Student: How can a small protein grip a patch made mostly of alanines, glycines and larger nonpolar residues, with little charge to guide it? That is the problem at this site on the bacterial enzyme 2-amino-4-hydroxy-6-hydroxymethyldihydropteridine pyrophosphokinase.

The target sequence: MRKSVAAISLGSNLGDRAALLRKALASLALLPGTRVVVRSAFLETDAVGPPQPRFLNGAAILETTLSPEALLGALLGIESALGRMRSVEKGPRVIDLDLLTYGQNRSHTVFLSLPHPQLHRREFVLEPLSMIAPKLMVPGRGRVSDLLAKIRG

The starting minibinder, 90 residues long: MKKEFLEKLEKLKEIAEEDFEELKEAYKDKPEVQEKIEKHKEELLKAYDKMKKTLEEMKEEELEIFGNLFINGFRIIQKKFLKILKEEIK

This is the structural model for those sequences.
């Protein structure tokens, strides 16, 4: 059975953020041909952009037999399910799941960008990812730990 | 049950193909844009084929639990894909 390694970013800034991140991780672990190898602690970070509540962010490493396209679909399906289940009255998105890397795949299509085009610029992604996979090579960008050091100056 | 999810995926493909035909018509006098639209169509169709293979390989128990999750996720991606393409070809 062919398995690939994928890195995932998780974030939430509405409701019970830790509970939502734990539910997202549980959903990931139940996906066909998929297991969560390791996940980071959750870190609190300031939101980027307009004023809004602070985020909890984390990272996870998966092993999966899903194609990158199917995995991306699953991530968005989980986001939708958790957002829809959370509240009818409170408004929108409560969870963000991003596909960061999938093996050493490089893709620059509108459908799927691998590695994630912004991961090398986002401390809220790199910090939790570095806690669990500091030596992970991001195709075309370098090691996670080096990328984190670079943005910290 | 598998046939049901494959039919749902086929309907999404049909919607996408209709959207691409509308874009091609809107830009019929711009060959460079036509080529970009066709390239992006090919990218989406390859993703569609991989999702189709994923559903075909699932066991019935897995489809019962996850079938709608994958279909809904792909619908979201497809809408986002078209929106981004429209912005790029303006």
């Amino acid at each position: 059975m062919r398995k690939s390694v994928a890195a995932i970013s998780l974030g939430s800034n509405l409701g019970d953020r830790a509970a939502l991140l734990r539910k997202a991780l549980a959903s990931l672990a139940l996906l066909p041909g998929t297991r969560v190898v390791v996940r980071s602690a959750f870190l609190e970070t300031d939101a980027v952009g307009p004023p809004q509540p602070r985020f909890l962010n984390g990272a996870a490493i998966l092993e999966t037999t899903l194609s990158p396209e199917a995995l991306l679909g699953a991530l968005l399906g989980i986001e939708s399910a958790l957002g829809r289940m959370r509240s009818v009255e409170k408004g929108p998105r409560v969870i963000d799941l991003d596909l960061l890397t999938y093996g050493q795949n490089r893709s620059h299509t509108v459908f799927l960008s691998l590695p994630h085009p912004q991961l090398h610029r986002r401390e809220f992604v790199l910090e939790p990812l570095s806690m669990i996979a500091p030596k992970l090579m991001v195709p075309g960008r370098g090691r996670v730990s080096d990328l984190l050091a670079k943005i910290r100056g | 049950m598998k046939k049901e999810f494959l039919e749902k995926l086929e309907k999404l493909k049909e919607i996408a193909e209709e959207d691409f035909e509308e874009l091609k018509e809107a830009y019929k006098d711009k060959p460079e844009v036509q080529e970009k639209i066709e390239k992006h169509k090919e990218e989406l169709l390859k993703a569609y084929d991989k999702m189709k293979k994923t559903l075909e390989e699932m066991k019935e128990e897995e489809l019962e639990i996850f079938g709608n999750l994958f279909i809904n996720g792909f619908r979201i991606i497809q809408k986002k894909f078209l929106k981004i393409l429209k912005e790029e070809i303006k």

Tutor: Such a surface generally calls for matching its shape and burying nonpolar side chains. All the structures and binding effects we discuss are computed, and none is measured. Each variant is compared with the working design, the best one up to that point.

Student: Binder E62, in helix 3, rests against target P32. How is binding affected by E62→Y?

Tutor: Negatively, in the prediction. Tyrosine still meets P32 but finds no new partner, so the ring may offer nothing to offset losing a well-solvated charge.

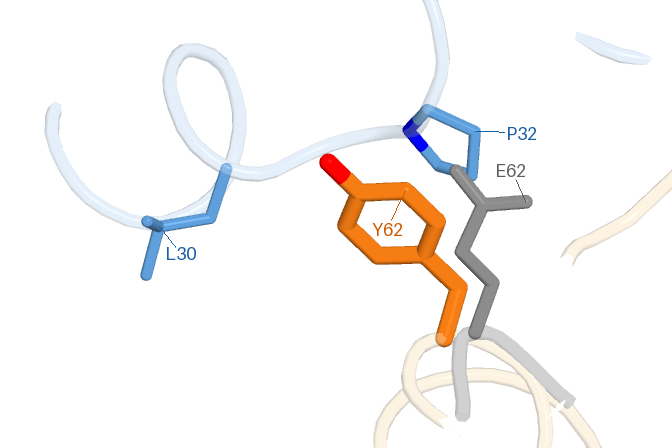
E62→Y near target L30 and P32, with the old side chain gray, the new one orange and target residues blue. In every panel, a dashed line is a polar contact in that particular model; the discussion ignores those that don't recur across predictions.

Student: Binder T54, in helix 2, touches target A70. Suppose I say T54→I would impair recognition. True?

Tutor: True, predicted recognition is severely impaired. No reliable bound arrangement emerges. Isoleucine is larger than threonine and may not fit so close to the target helix.

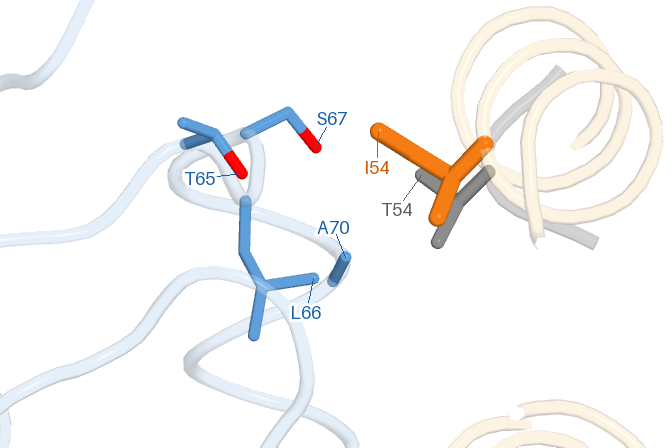
T54→I with target T65, L66, S67 and A70.

Student: In helix 2, binder E43 meets target T109, and binder A47 meets target F111. Is binding lost with E43→K/A47→E?

Tutor: Yes, predicted binding declines sharply, and the binder cannot be placed with confidence. A carboxylate beside the F111 ring could be costly, but the charge reversal at 43 might also be responsible.

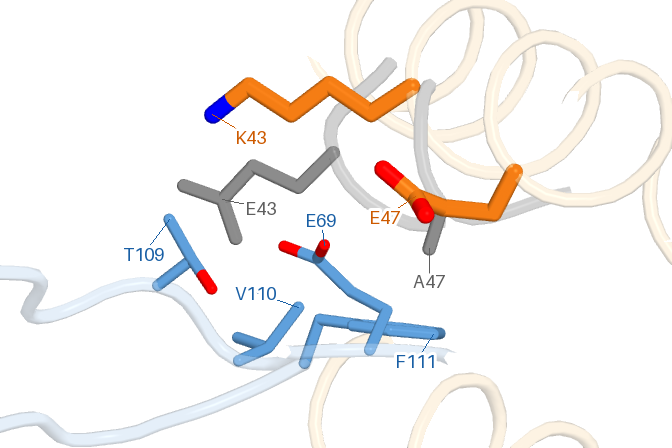
E43→K/A47→E with target E69, T109, V110 and F111.

Student: Binder L69, in helix 3, lies over target A74 and G77. Does L69→I weaken or strengthen binding?

Tutor: It strengthens predicted binding and joins the working design. Isoleucine keeps target G77 and trades A74 for I78. Branching nearer the backbone probably suits this stretch of the target helix.

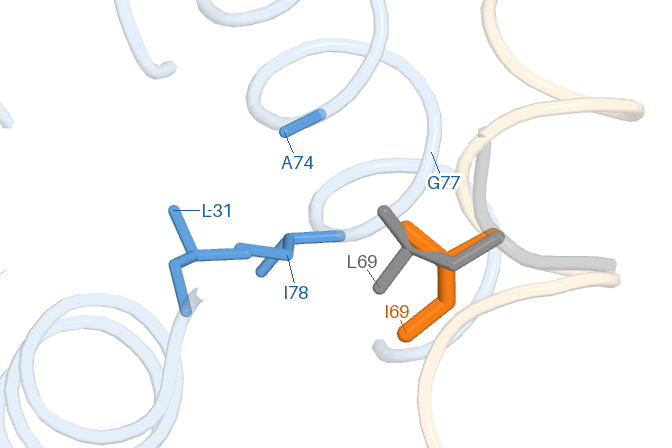
L69→I with target L31, A74, G77 and I78.

Student: Binder K50 forms a salt bridge with target E69, and binder I84 touches target V110. How does K50→H/I84→L affect binding?

Tutor: The modelled effect is negative. Leucine keeps V110, while histidine meets target S67 and hydrogen-bonds to E69. Losing the salt bridge is a plausible cause, though neither replacement is tried alone.

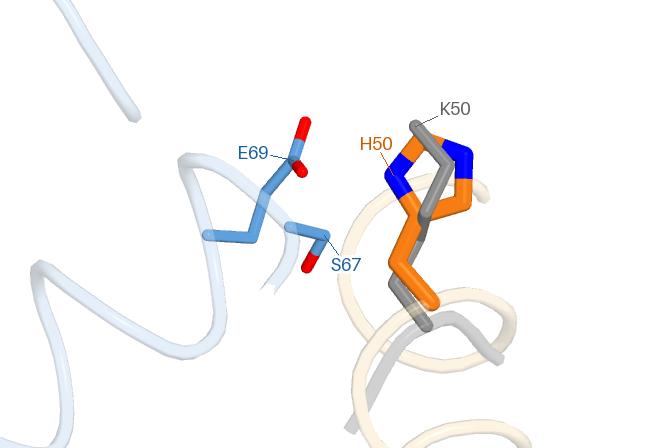
K50→H with target S67 and E69.

Student: Back to binder E62, beside target P32. E62→H would impair recognition: true?

Tutor: True, and the predicted loss is large. Histidine retains P32, as tyrosine does, so contacts don't explain it. Both replacements remove a negative charge, which may matter here.

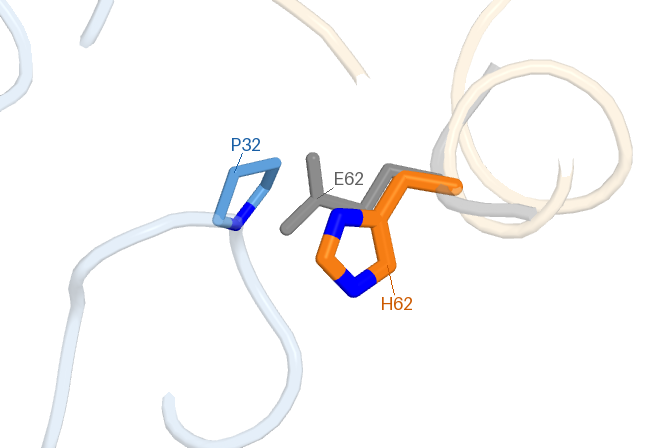
E62→H beside target P32.

Student: Binder I77, in helix 3, sits among target L72, L76 and F111. Is binding lost with I77→L?

Tutor: No, it's predicted to be preserved. Leucine reaches the same partners, although neighboring binder I76 loses touch with target L76. This nonpolar patch seems to accept either isomer. The working design keeps I77.

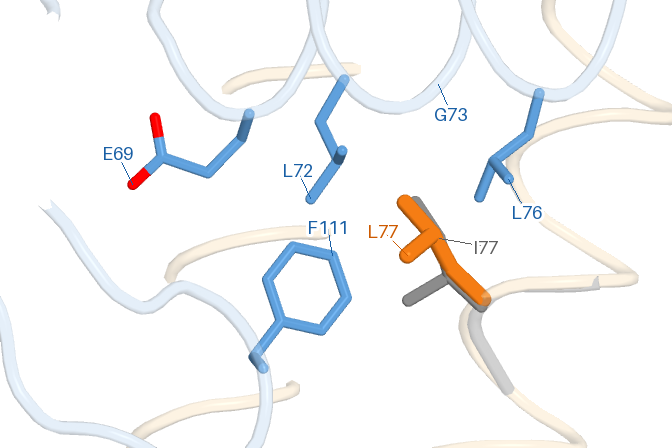
I77→L with target E69, L72, G73, L76 and F111.

Student: Binder I69 now covers target G77 and I78. Does I69→P weaken or strengthen binding?

Tutor: It greatly weakens computed binding. Proline keeps only G77, and the contact between binder I76 and target L76 disappears. Lacking a backbone amide hydrogen, proline probably distorts helix 3.

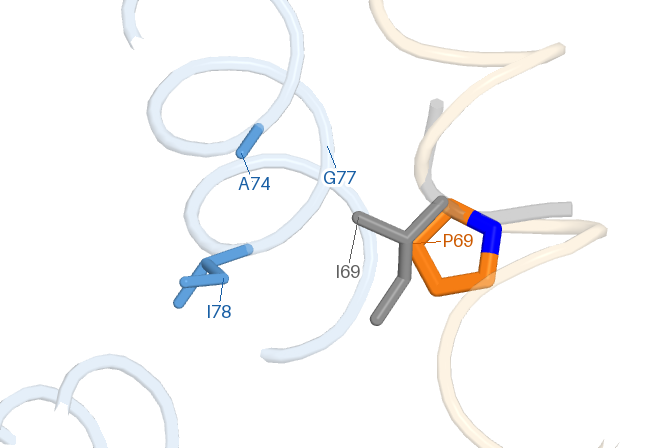
I69→P with target A74, G77 and I78.

Student: Binder K50, in helix 2, pairs with target E69. What does K50→R do to binding?

Tutor: The predicted effect is strongly negative. Arginine keeps the salt bridge and also touches target S67, so the contacts offer no explanation. Perhaps lysine's slimmer tip fits better than either a guanidinium group or a histidine ring.

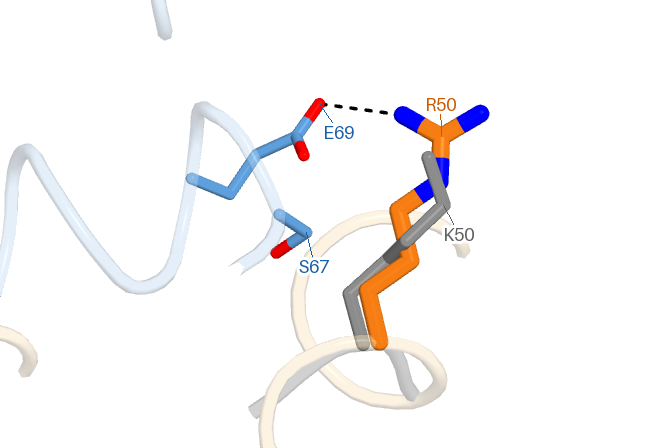
K50→R with target S67 and E69.

Student: Binder E43 touches target T109 and hydrogen-bonds to the backbone of target V110. Binder F70 nestles among target L31, P32, L66, A70 and A74. Is it true that E43→L/F70→H would impair recognition?

Tutor: True, expected recognition falls steeply, leaving no trustworthy complex. Leucine cannot make that side-chain hydrogen bond, and histidine brings polarity into a nonpolar hollow. Either could account for the loss.

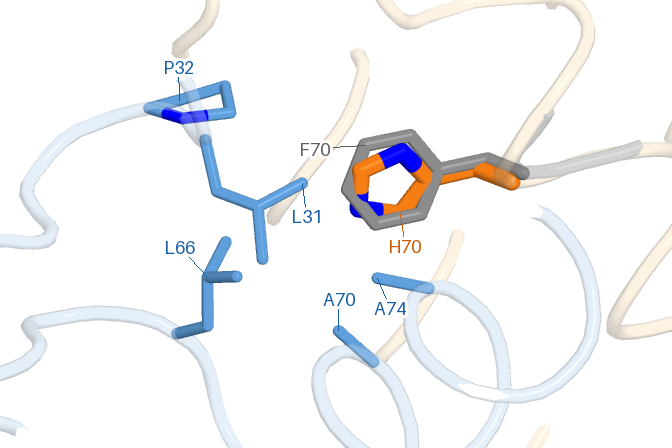
F70→H with target L31, P32, L66, A70 and A74.

Student: Binder E88, near the end of helix 3, only grazes target V110. Is binding lost with E88→Q?

Tutor: No, modelled binding is about the same, and E88 stays. Glutamine is just as peripheral, which suggests the negative charge contributes little there.

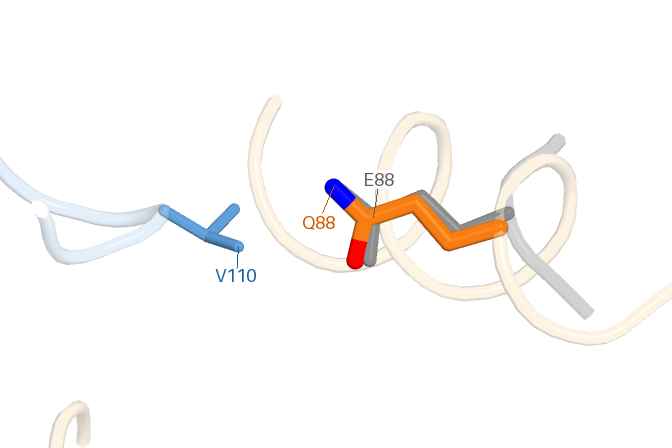
E88→Q near target V110.

Student: Binder K59 lies in a loop with no lasting target contact, while binder I77 meets target L72, L76 and F111. Does K59→P/I77→L weaken or strengthen binding?

Tutor: It weakens predicted binding. Leucine keeps those partners, and proline gains none. Since I77→L alone is neutral, proline is the likelier cause, perhaps by restricting the turn between helices 2 and 3.

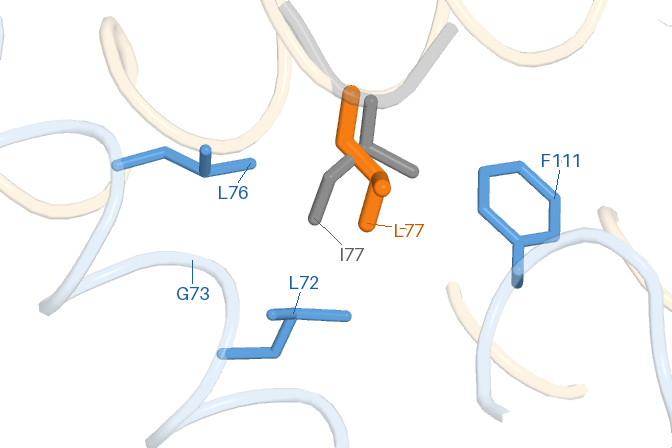
I77→L with target L72, G73, L76 and F111.

Student: Binder I76, in helix 3, leans on target L76. How is binding affected by I76→F?

Tutor: Very negatively, by prediction. Phenylalanine keeps L76 and reaches target S80 too, so a wider reach is no guarantee of improvement. The bulky ring may keep the helices from settling together.

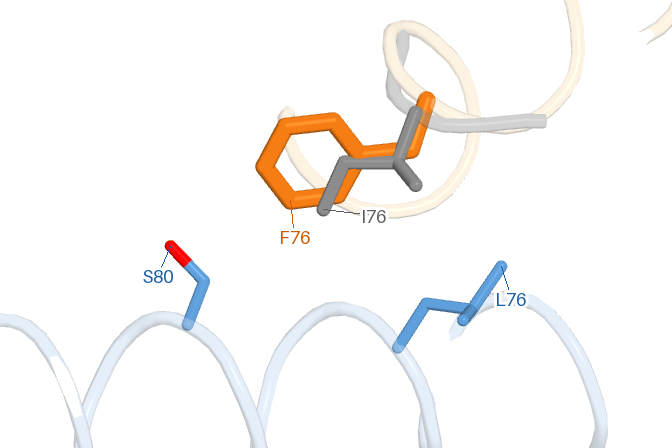
I76→F with target L76 and S80.

Student: Binder F66 covers target L30 and L31, and binder F70 contacts target L31, P32, L66, A70 and A74. F66→L/F70→D would impair recognition. True?

Tutor: True, computed recognition is far poorer, and the binder's placement becomes uncertain. Burying aspartate is probably costly, and leucine offers less surface than phenylalanine. Both variants that replace F70 fare badly, but each carries a second replacement.

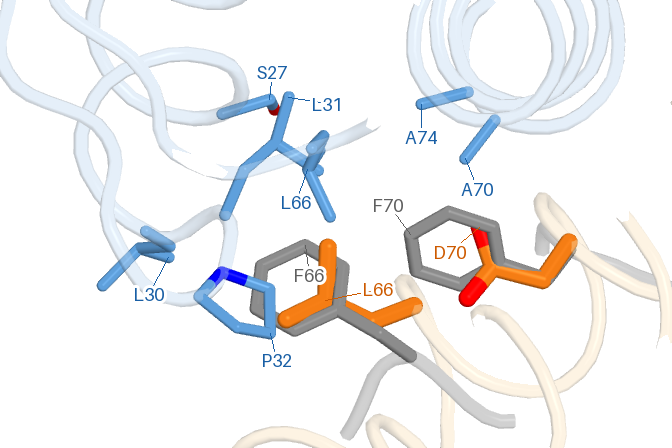
F66→L/F70→D with target S27, L30, L31, P32, L66, A70 and A74.

Student: Binder G73, in helix 3, lightly brushes the target's G73, L76 and G77. Is binding lost with G73→A in the binder?

Tutor: Yes, predicted binding drops steeply, with no dependable bound structure. The helices probably approach so closely at these glycines that even a methyl group wedges them apart. A residue can matter for the room it leaves.

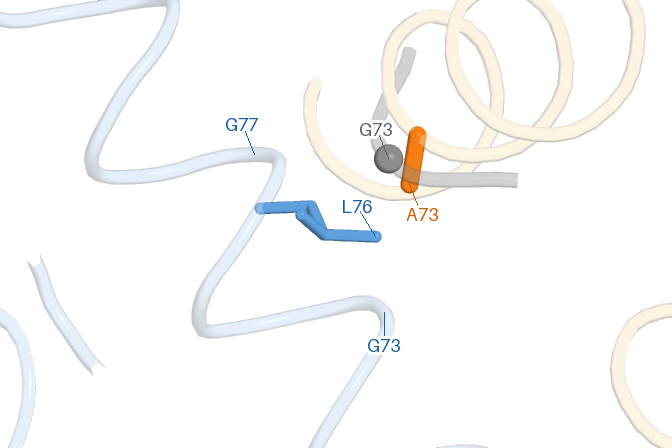
Binder G73→A opposite target G73, L76 and G77.

Student: Binder E88 sits at the fringe of target V110. Does E88→R weaken or strengthen binding?

Tutor: It strengthens modelled binding and enters the working design. Arginine still only skims V110, so direct contact doesn't explain the gain. As neutral glutamine changes little, the positive charge may help through longer-range attraction or by stabilizing the helix's C-terminal end.

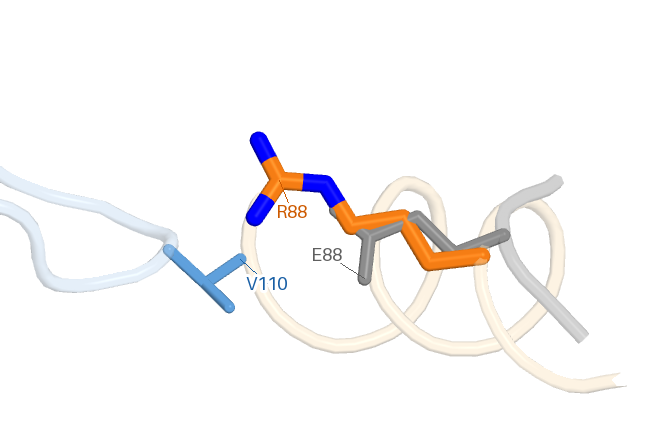
E88→R near target V110.

Student: Binder H40, in helix 2, touches target V110, and binder F81, in helix 3, touches target V110 and F111. How does H40→N/F81→A affect binding?

Tutor: Positively, in the prediction, and both are carried forward. Asparagine keeps V110, while alanine keeps only F111. Elsewhere, binder E43 gains target F111, binder M51 gains target G73, and binder I69 gains target A81. Meanwhile binder T54 leaves target A70, and binder F70 leaves target L31 and P32. Removing a bulky ring may let the binder reseat itself, but neither replacement can be credited alone.

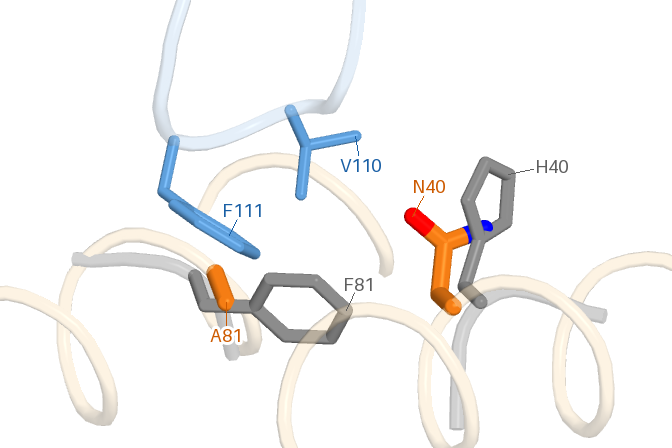
H40→N/F81→A with target V110 and F111.

Student: Binder E57, in helix 2, has no consistent partner on the target. E57→R would impair recognition. True?

Tutor: Not true; predicted recognition stays steady, and E57 is kept. Arginine reaches target M1, and the contact shifts I just described elsewhere in the interface reverse. That suggests those shifts are not essential to the preceding gain.

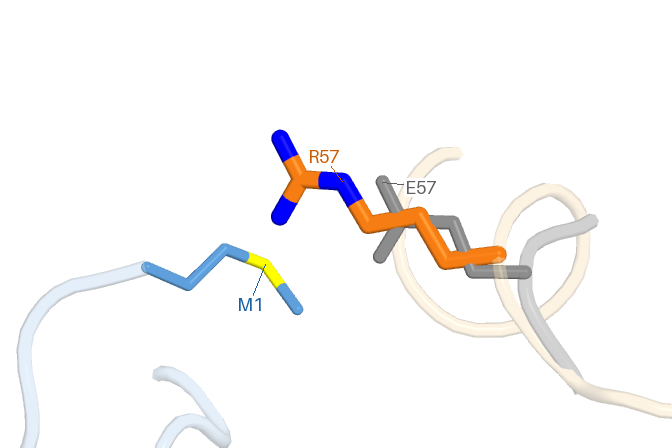
E57→R near target M1.

Student: Which design comes out best overall?

Tutor: The one carrying H40→N/L69→I/F81→A/E88→R. It is predicted to bind far better than the starting design, and its interface is modelled with confidence.

Its sequence: MKKEFLEKLEKLKEIAEEDFEELKEAYKDKPEVQEKIEKNKEELLKAYDKMKKTLEEMKEEELEIFGNIFINGFRIIQKKALKILKERIK

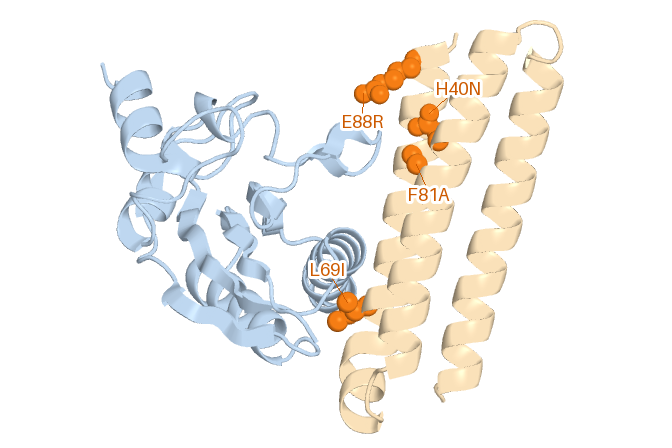
The whole final complex, with the target pale blue, the binder pale orange and side chains that differ from the start as orange spheres.

Student: So what does this target want from a binder?

Tutor: The predictions favor a closely fitted nonpolar face on helix 3. Aromatic binder F66 covers target L30, L31 and P32, and binder F70 covers target A70 and A74. Isoleucine suits binder position 69, over target G77, I78 and A81, and position 76, against target L76. Either isoleucine or leucine serves at binder 77, against target L72, L76 and F111. Binder 73 is best left as glycine.

On helix 2, they favor keeping compact A47 and T54, with lysine at 50 pairing with target E69. Around target V110 and F111, they favor binder N40 and A81 together, alongside the retained E43, L44 and I84. At the binder's edges, they prefer glutamate at 62 and arginine at 88.

They disfavor added bulk at binder 54, 73 and 76, arginine at 50, and proline at 69 and probably 59. Polar or charged replacements at binder 47 and 70 also look risky, though that evidence comes only from paired replacements.